Side-chain swaps in a nanobody against an N-acetyltransferase

The target is [ribosomal protein bS18]-alanine N-acetyltransferase from Gammaproteobacteria.

Target sequence: MRQTQLWRLLEGERLVGHGVVQIILDEAHLLNITVKPENQGRGLGLTLLEHLMSRAYAASARECFLEVRDSNTGAFKLYERYGFNEIGRRRDYYPAVGGREDAVVMACTLVD

Starting nanobody (VHH), numbered sequentially rather than by an antibody scheme: EVQLVESGGGLVQAGGSLRLSCVASGITISNAVMAWYRQPPGNERDWVATIGRFGPYYADSVKGRFTVSRDNAKNTLYLQMNSLEPEDTATYYCWDMSNDIWGQGTLVTVSS

Computed backbone of the complex, before any changes:
Amino acid sequence: MRQTQLWRLLEGERLVGHGVVQIILDEAHLLNITVKPENQGRGLGLTLLEHLMSRAYAASARECFLEVRDSNTGAFKLYERYGFNEIGRRRDYYPAVGGREDAVVMACTLVD
Amino acid sequence: EVQLVESGGGLVQAGGSLRLSCVASGITISNAVMAWYRQPPGNERDWVATIGRFGPYYADSVKGRFTVSRDNAKNTLYLQMNSLEPEDTATYYCWDMSNDIWGQGTLVTVSS
Repeated sequence: MRQTQLWRLLEGERLVGHGVVQIILDEAHLLNITVKPENQGRGLGLTLLEHLMSRAYAASARECFLEVRDSNTGAFKLYERYGFNEIGRRRDYYPAVGGREDAVVMACTLVD
Repeated sequence: EVQLVESGGGLVQAGGSLRLSCVASGITISNAVMAWYRQPPGNERDWVATIGRFGPYYADSVKGRFTVSRDNAKNTLYLQMNSLEPEDTATYYCWDMSNDIWGQGTLVTVSS
């Protein structure tokens, strides 16, 4: 079974972030998560992740996977803090200035 | 009408403990992603803790001292604050991220 979910996070009527999760059988794939710069560092990233993962669990996902640019240490630390662990790398996965950049593959088990 | 009402704030000496409550009415919070924020005098709101399906998450400054929990039967979110320090002085707010509802806040003052 496959489905794609788009979630927007609003504070009142103001958009403060969003996320995209694809669910295939019992796996969720976090395709995108964005928090507007003025809201970063306020725990909104962790809170949005908890929301997205809760919705994925309700849709029968039991693990979540993501890829993140090797250079994106801020996102990596957010995912680690939430409970993701690095499980591998995809060499030269992303285009970058002057060449290509690895993707770090991370996973989190969704246990209620 | 939908609302969140915080209570339990007050004056406490450093090293003391307080338990804050956030009672929800007009909505059910049992499956909601809920958070505690605090606003120190003259400063912006800071994230304290988040609770959802998978776990609580804490700001580094409160980890090990504060515990977030909820009582679904009472539709109430709690923040147990131990080993309080003067820097914990703030107005504490609960937030239902799923419905984007904030409480009015409860003042905690920690004297040295």

All structures and effects on binding described here come from a structure prediction model, not from laboratory measurement.

Variant 1. Two swaps go into the binder's CDR2 loop, G55R and Y57N. G55 only grazes target E50, while binder Y57 hydrogen-bonds to E50 and rests against both it and target Y82. In the double mutant, predicted binding is enhanced. R55 hydrogen-bonds to the backbone of target R81 and Y82, and N57 settles against target L46, though binder Y37 loses its bond to the backbone of target R42. Arginine's long reach and hydrogen-bond donors plausibly suit exposed backbone carbonyls, but the effects of the two swaps cannot be separated here. This variant becomes the parent sequence.

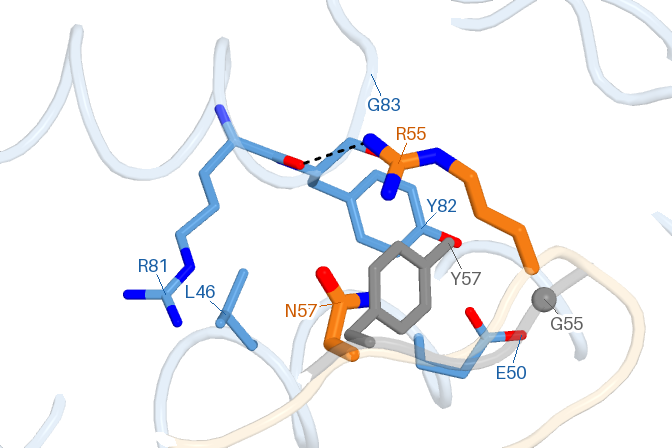
G55R and Y57N, with old side chains in gray, new ones in orange, and target L46, E50, R81, Y82 and G83 in blue. Here and below, any dashes link polar atoms that lie close in one sampled model; the description keeps to bonds found in a majority of the models.

Variant 2. R53Q and A59S are both in CDR2. R53 bonds to target E50 through its backbone, lies against target Y57 and forms a salt bridge with target D112; A59 just brushes target R81. Relative to the parent sequence, the variant is predicted to bind about the same. Q53 gives up the salt bridge, keeps the other contacts and adds a hydrogen bond to target S54. S59 remains marginal, and binder Y37 regains its bond to target R42. The gains may offset the lost charge pair. Neither swap is kept.

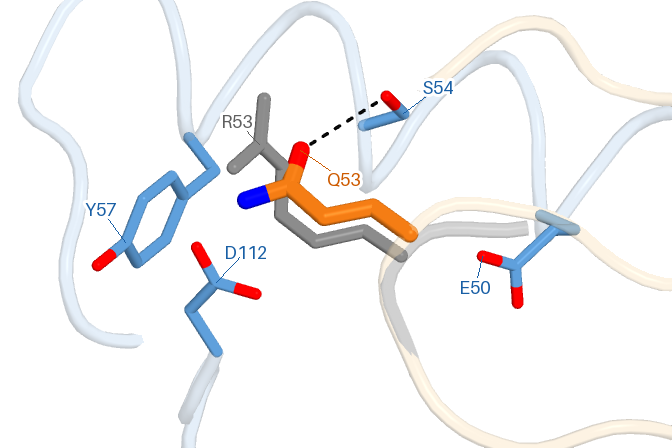
R53Q beside target E50, S54, Y57 and D112.

Variant 3. G52N adds an amide side chain to a CDR2 glycine that makes only faint contact with target E50. With this swap, modelled binding suffers badly. The model cannot place the binder with confidence, so there are no new contacts to read. The loop may have no room for a side chain here, or may need a backbone conformation that glycine adopts most easily. G52 stays.

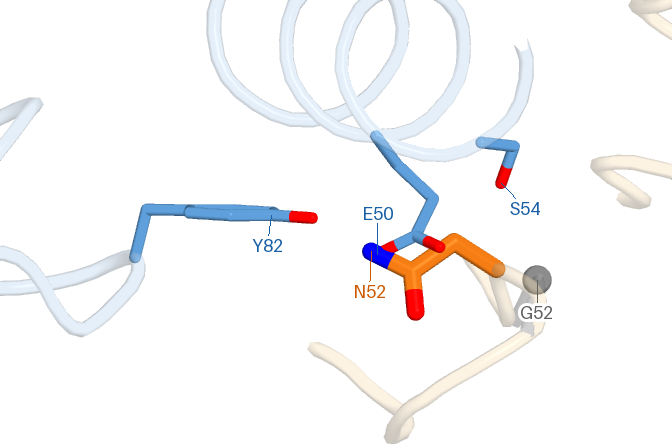
G52N laid onto the parent's pose, near target E50, S54 and Y82.

Variant 4. F54M replaces a CDR2 ring that lies against target E50, M53, Y57, L110, V111 and D112; the residue's backbone also bonds to E50. The variant is predicted to engage the target far less strongly than the parent sequence does. No reliable binding arrangement emerges. Methionine is hydrophobic too, so this largely nonpolar patch seems to require a particular shape, which a flexible, unbranched chain may not supply. The swap is dropped.

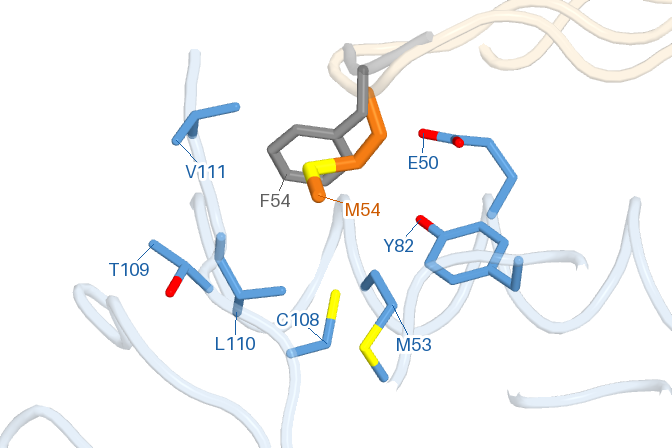
F54M among target E50, M53, Y82 and C108 through V111.

Variant 5. G52D and F54L are made together, changing the glycine that skims target E50 and the ring seated against target M53, Y57 and L110. In this mutant, computed binding is greatly diminished. The binder's placement is uncertain. Aspartate could crowd the loop and repel E50, but this pair alone does not show how the loss divides between the swaps. The parent sequence is unchanged.

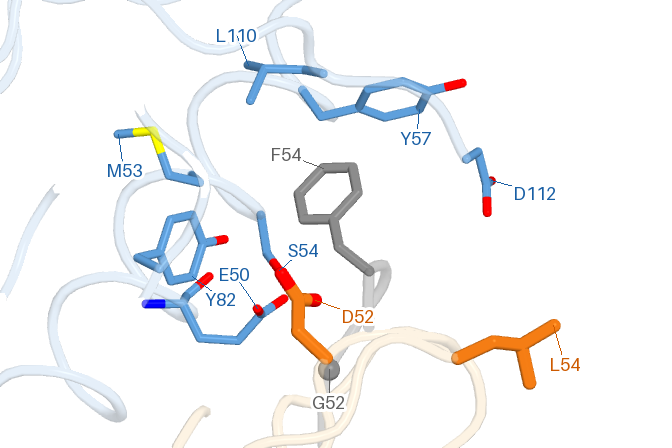
G52D and F54L overlaid on the parent's pose, with target E50, M53, S54, Y57 and L110.

Variant 6. F54Q puts a polar amide where the binder's phenylalanine meets target M53, Y57, L110 and V111. Relative to the parent sequence, it is expected to bind much worse. The model finds no convincing complex. Glutamine probably pays to shed its water against this nonpolar surface and gets little packing in return. It is not carried forward.

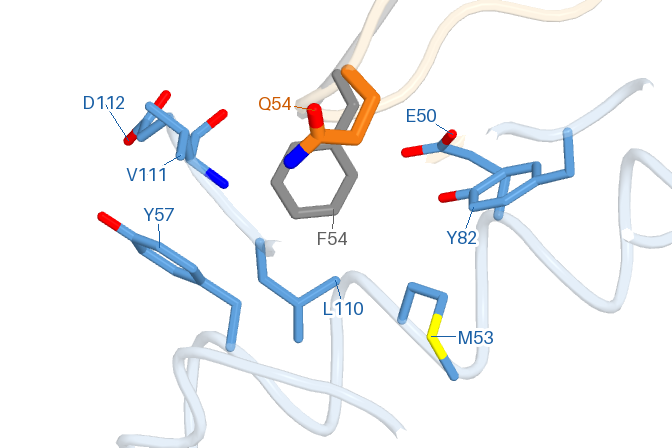
F54Q superimposed on the parent's pose, with target E50, M53, Y57, L110 and V111.

Variant 7. F54L is made alone, replacing the ring that spans target E50, M53, Y57 and L110 through D112. With leucine here, predicted binding improves. L54 keeps the backbone bond to target E50 and fits against target M53, S54, Y57 and L110. Binder R55 gains its own backbone bond to E50 and leans on target Y82, while losing its bond to target R81. Binder Y37 again bonds to the backbone of target R42. A compact, branched hydrophobe may let the whole loop seat better. The result also points to G52D as the likely liability in variant 5. F54L joins the parent sequence.

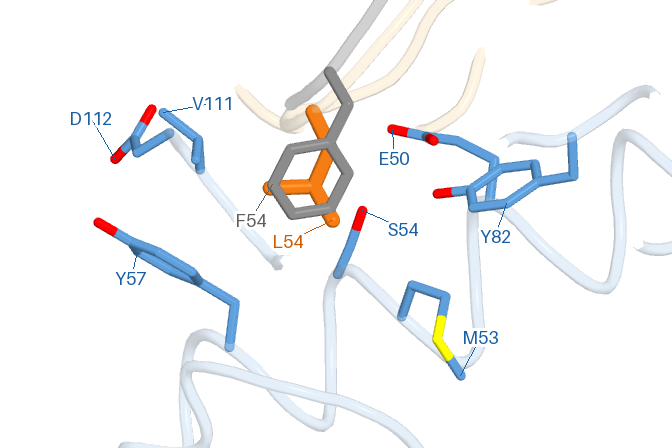
F54L with target E50, M53, S54, Y57, Y82, V111 and D112.

Variant 8. R55E reverses a charge in CDR2. In the current parent sequence, R55 hydrogen-bonds to the backbone of target Y82 and T109, lies along Y82, and bonds through its own backbone to target E50. The variant engages the target much less strongly in the prediction, and its position is left unresolved. Glutamate cannot donate hydrogen bonds to backbone carbonyls and would bring negative charge near E50; either could explain the loss. R55 is retained.

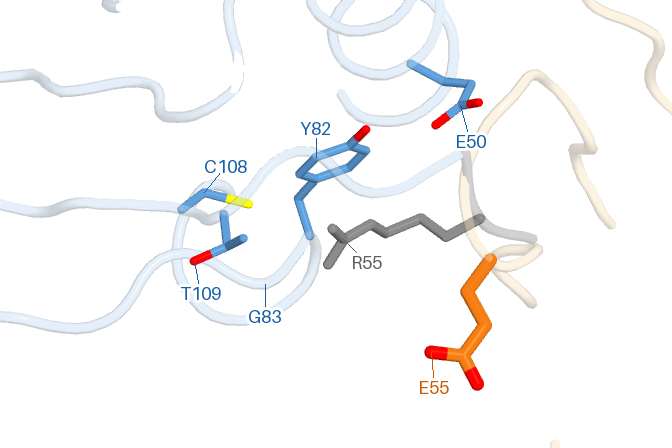
R55E laid onto the parent's pose, near target E50, Y82, G83, C108 and T109.

Variant 9. R55G and N57F remove the binder side chain that reaches target Y82 and T109 and enlarge the one touching target L46. For this mutant, predicted binding is sharply diminished. No trustworthy contacts can be read. Losing arginine's hydrogen bonds is one plausible cause. The starting design also has G55, but pairs it with a tyrosine at binder position 57 that bonds to target E50, which a phenylalanine side chain cannot do. Both swaps are discarded.

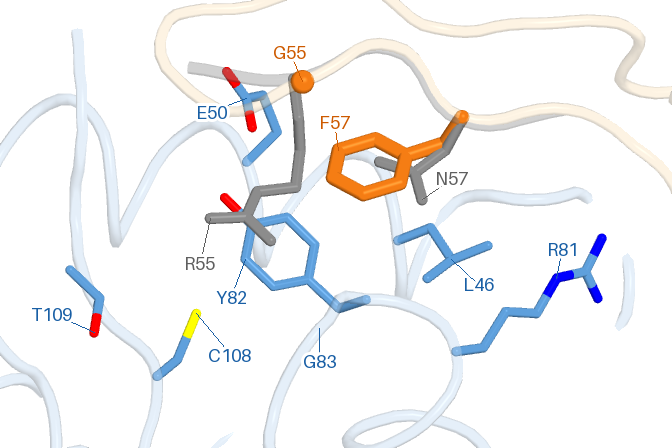
R55G and N57F overlaid on the parent's pose, with target L46, E50, R81, Y82 and T109.

Variant 10. R55D comes with Y58W, also in CDR2. R55 holds the target backbone at Y82 and T109, and Y58 uses its own backbone to bond to target R81. With these swaps, computed binding suffers heavily. The model settles on no dependable arrangement. Aspartate probably shares glutamate's drawbacks at position 55, while the effect of tryptophan on its own remains unknown. Neither is adopted.

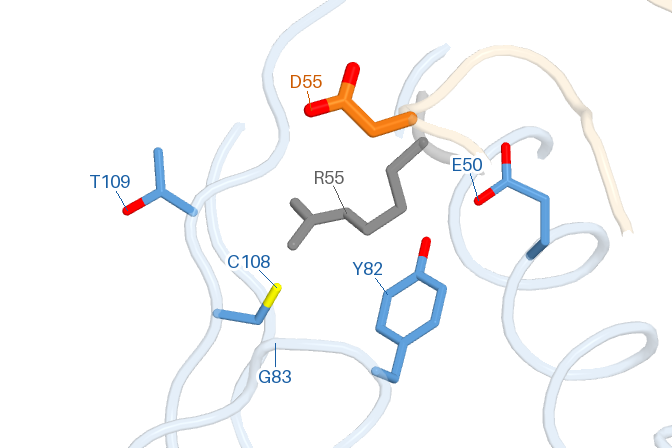
R55D superimposed on the parent's pose, beside target E50, Y82, G83, C108 and T109.

Variant 11. L54T shortens the binder side chain resting on target M53, S54, Y57 and L110, and adds a hydroxyl. Relative to the parent sequence, it is predicted to bind far worse. The complex is too uncertain to interpret in detail. Threonine is likely too short and too polar to cover the surface that leucine covers. L54 stays.

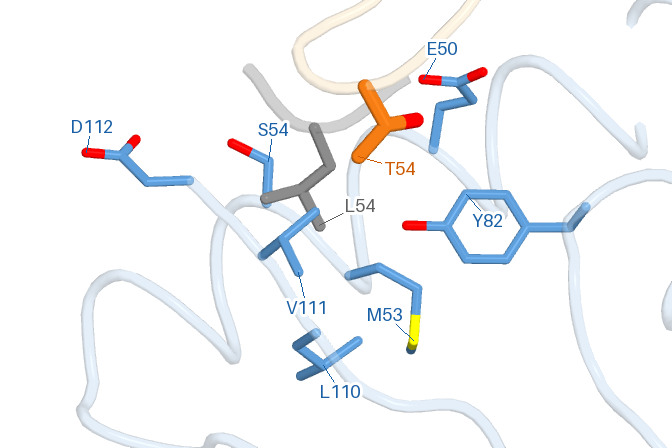
L54T among target E50, M53, S54, Y82 and L110 through D112.

Variant 12. P56T changes a CDR2 proline that has no persistent contact with the target. The variant is predicted to engage the target more strongly than the parent sequence does. T56 has no lasting contact either, so direct interactions do not explain the gain. Releasing proline's backbone constraint may help the neighboring binder residues L54 and R55 sit comfortably. P56T enters the parent sequence.

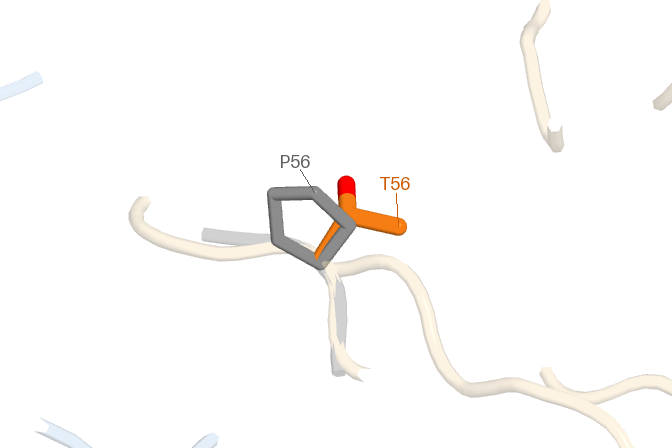
P56T, with no target residue close enough to be drawn.

Variant 13. R55Y puts an aromatic ring in place of the arginine, which now rests on target Y82, bonds to that residue's backbone and keeps its own backbone bond to target E50. In this mutant, modelled binding is severely diminished, with no credible placement of the binder. Tyrosine offers bulk and a hydrogen-bond donor, so the loss suggests that arginine's charge, flexibility or reach matters. The swap is set aside.

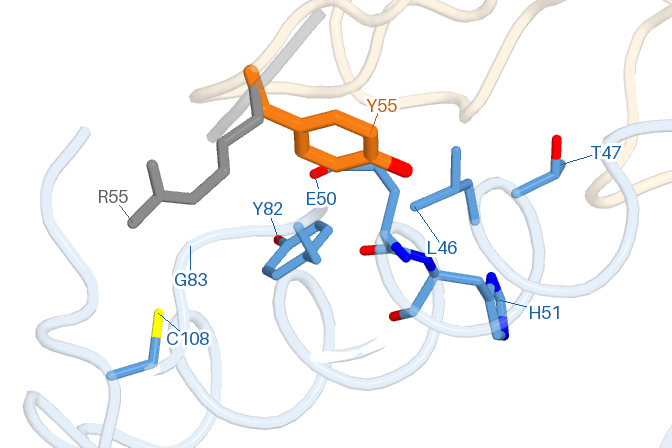
R55Y laid onto the parent's pose, near target L46, T47, E50, H51 and Y82.

Variant 14. S98G removes a small CDR3 side chain at a position that lightly touches target H51. Relative to the parent sequence, the variant is expected to bind about equally well. G98 has no consistent target contact, which suggests that the serine contributes little to the interface. The parent sequence keeps S98.

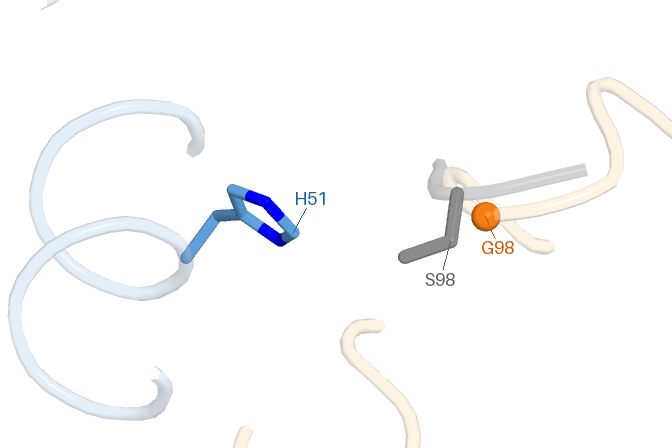
S98G next to target H51.

Variant 15. L54P places proline where the binder's leucine contacts target M53, S54, Y57, L110 and D112 and makes a backbone hydrogen bond to target E50. With proline here, predicted binding suffers greatly. No well-defined complex results. Proline lacks a backbone NH and restricts the loop's shape, so it could disrupt both the bond to E50 and the nonpolar packing. It is not kept.

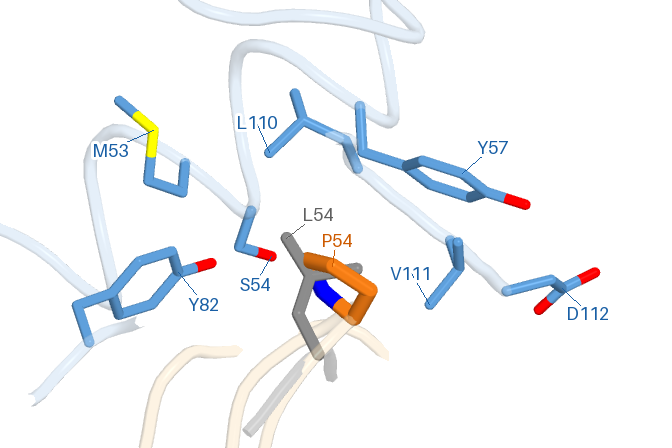
L54P with target M53, S54, Y57, Y82 and L110 through D112.

Variant 16. G52S adds a small polar side chain to the binder glycine that grazes target E50. The variant is computed to engage the target far more weakly than the parent sequence does, and the model cannot locate it reliably. Serine fares like asparagine despite being smaller, which strengthens the inference that tight space or backbone geometry calls for glycine. G52 remains.

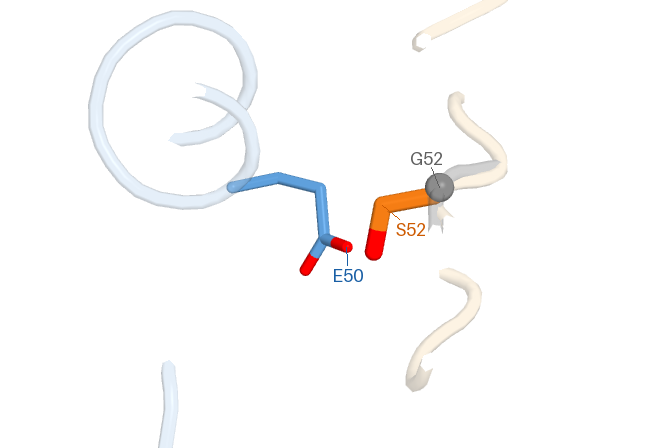
G52S overlaid on the parent's pose, beside target E50.

Variant 17. R55G, this time alone, removes the binder side chain that lies on target Y82 and bonds to its backbone. In this mutant, predicted binding is greatly diminished. The binder adopts a different pose, in which G55 makes no sustained target contact. This isolates the arginine's contribution in the current sequence and suggests that it helps fix the binder's orientation. The parent sequence stands.

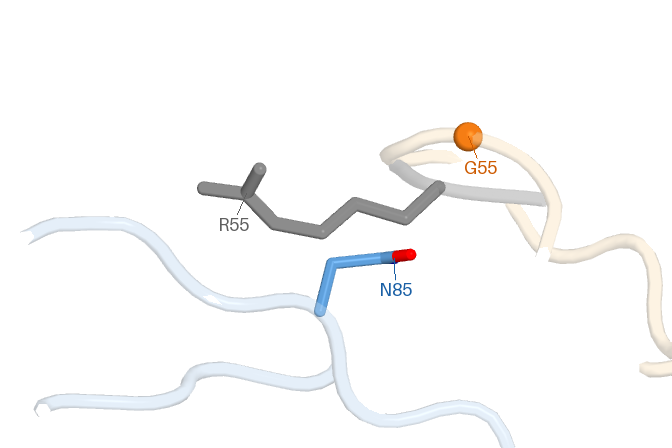
R55G, with the old binder laid onto the variant's pose and target N85 drawn.

Variant 18. L54F restores the original ring in place of the leucine that touches target M53, S54, Y57, L110 and D112. Relative to the parent sequence, it is predicted to bind much worse. F54 keeps the backbone bond to target E50 and adds packing against target E50 and V111, but leaves target S54, to which binder R53 now hydrogen-bonds. These contacts do not explain so large a loss. The ring may fit less comfortably in the loop now that it carries T56. The swap is dropped.

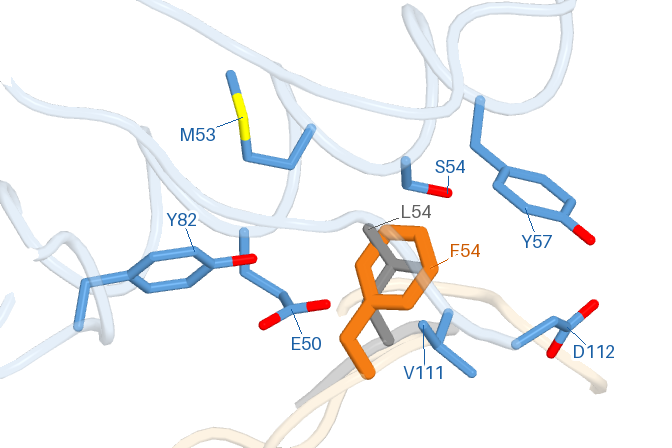
L54F among target E50, M53, S54, Y57, Y82, V111 and D112.

The best design is variant 12, which carries F54L, G55R, P56T and Y57N. It is predicted to bind far better than the starting nanobody, and the model is moderately confident in its interface.

Final sequence: EVQLVESGGGLVQAGGSLRLSCVASGITISNAVMAWYRQPPGNERDWVATIGRLRTNYADSVKGRFTVSRDNAKNTLYLQMNSLEPEDTATYYCWDMSNDIWGQGTLVTVSS

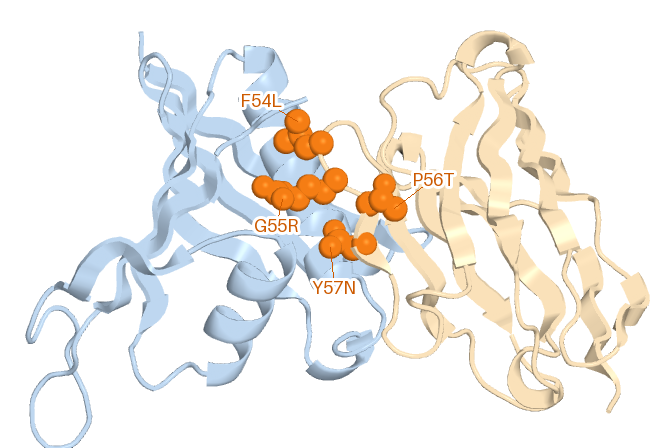
The whole final complex, with the target in pale blue, the binder in pale orange and the side chains that differ from the start as orange spheres.

For this target, the predictions favor a CDR2 loop whose backbone at positions 53 to 55 hydrogen-bonds to target E50. Binder position 54 does best with leucine against the patch formed by target M53, Y57 and L110. Phenylalanine occupies the same site less favorably, and methionine, glutamine, threonine and proline are best avoided. Position 55 favors arginine reaching the backbone of target Y82, over an acidic residue, tyrosine or glycine. Loop shape appears to matter as well: position 52 favors glycine over even serine, and position 56 favors threonine over proline without steadily touching the target. Binder N57 lies against target L46, though its separate contribution is untested.

Around this loop, the modelled interface rests on residues that are never varied. Binder W47 meets target R42, G43 and L46, binder V33 meets target E50 and H51, and binder W95 and M97 together cover target L9, L44, T47 and H51. Binder Y37, T50 and D100 hydrogen-bond to target R42, T47 and G12, respectively. Binder D60 forms a salt bridge with target R81, although binder K63 puts a like charge near that arginine. The predictions tolerate S98G and the R53Q and A59S pair, but strongly favor keeping the binder's G52, L54 and R55.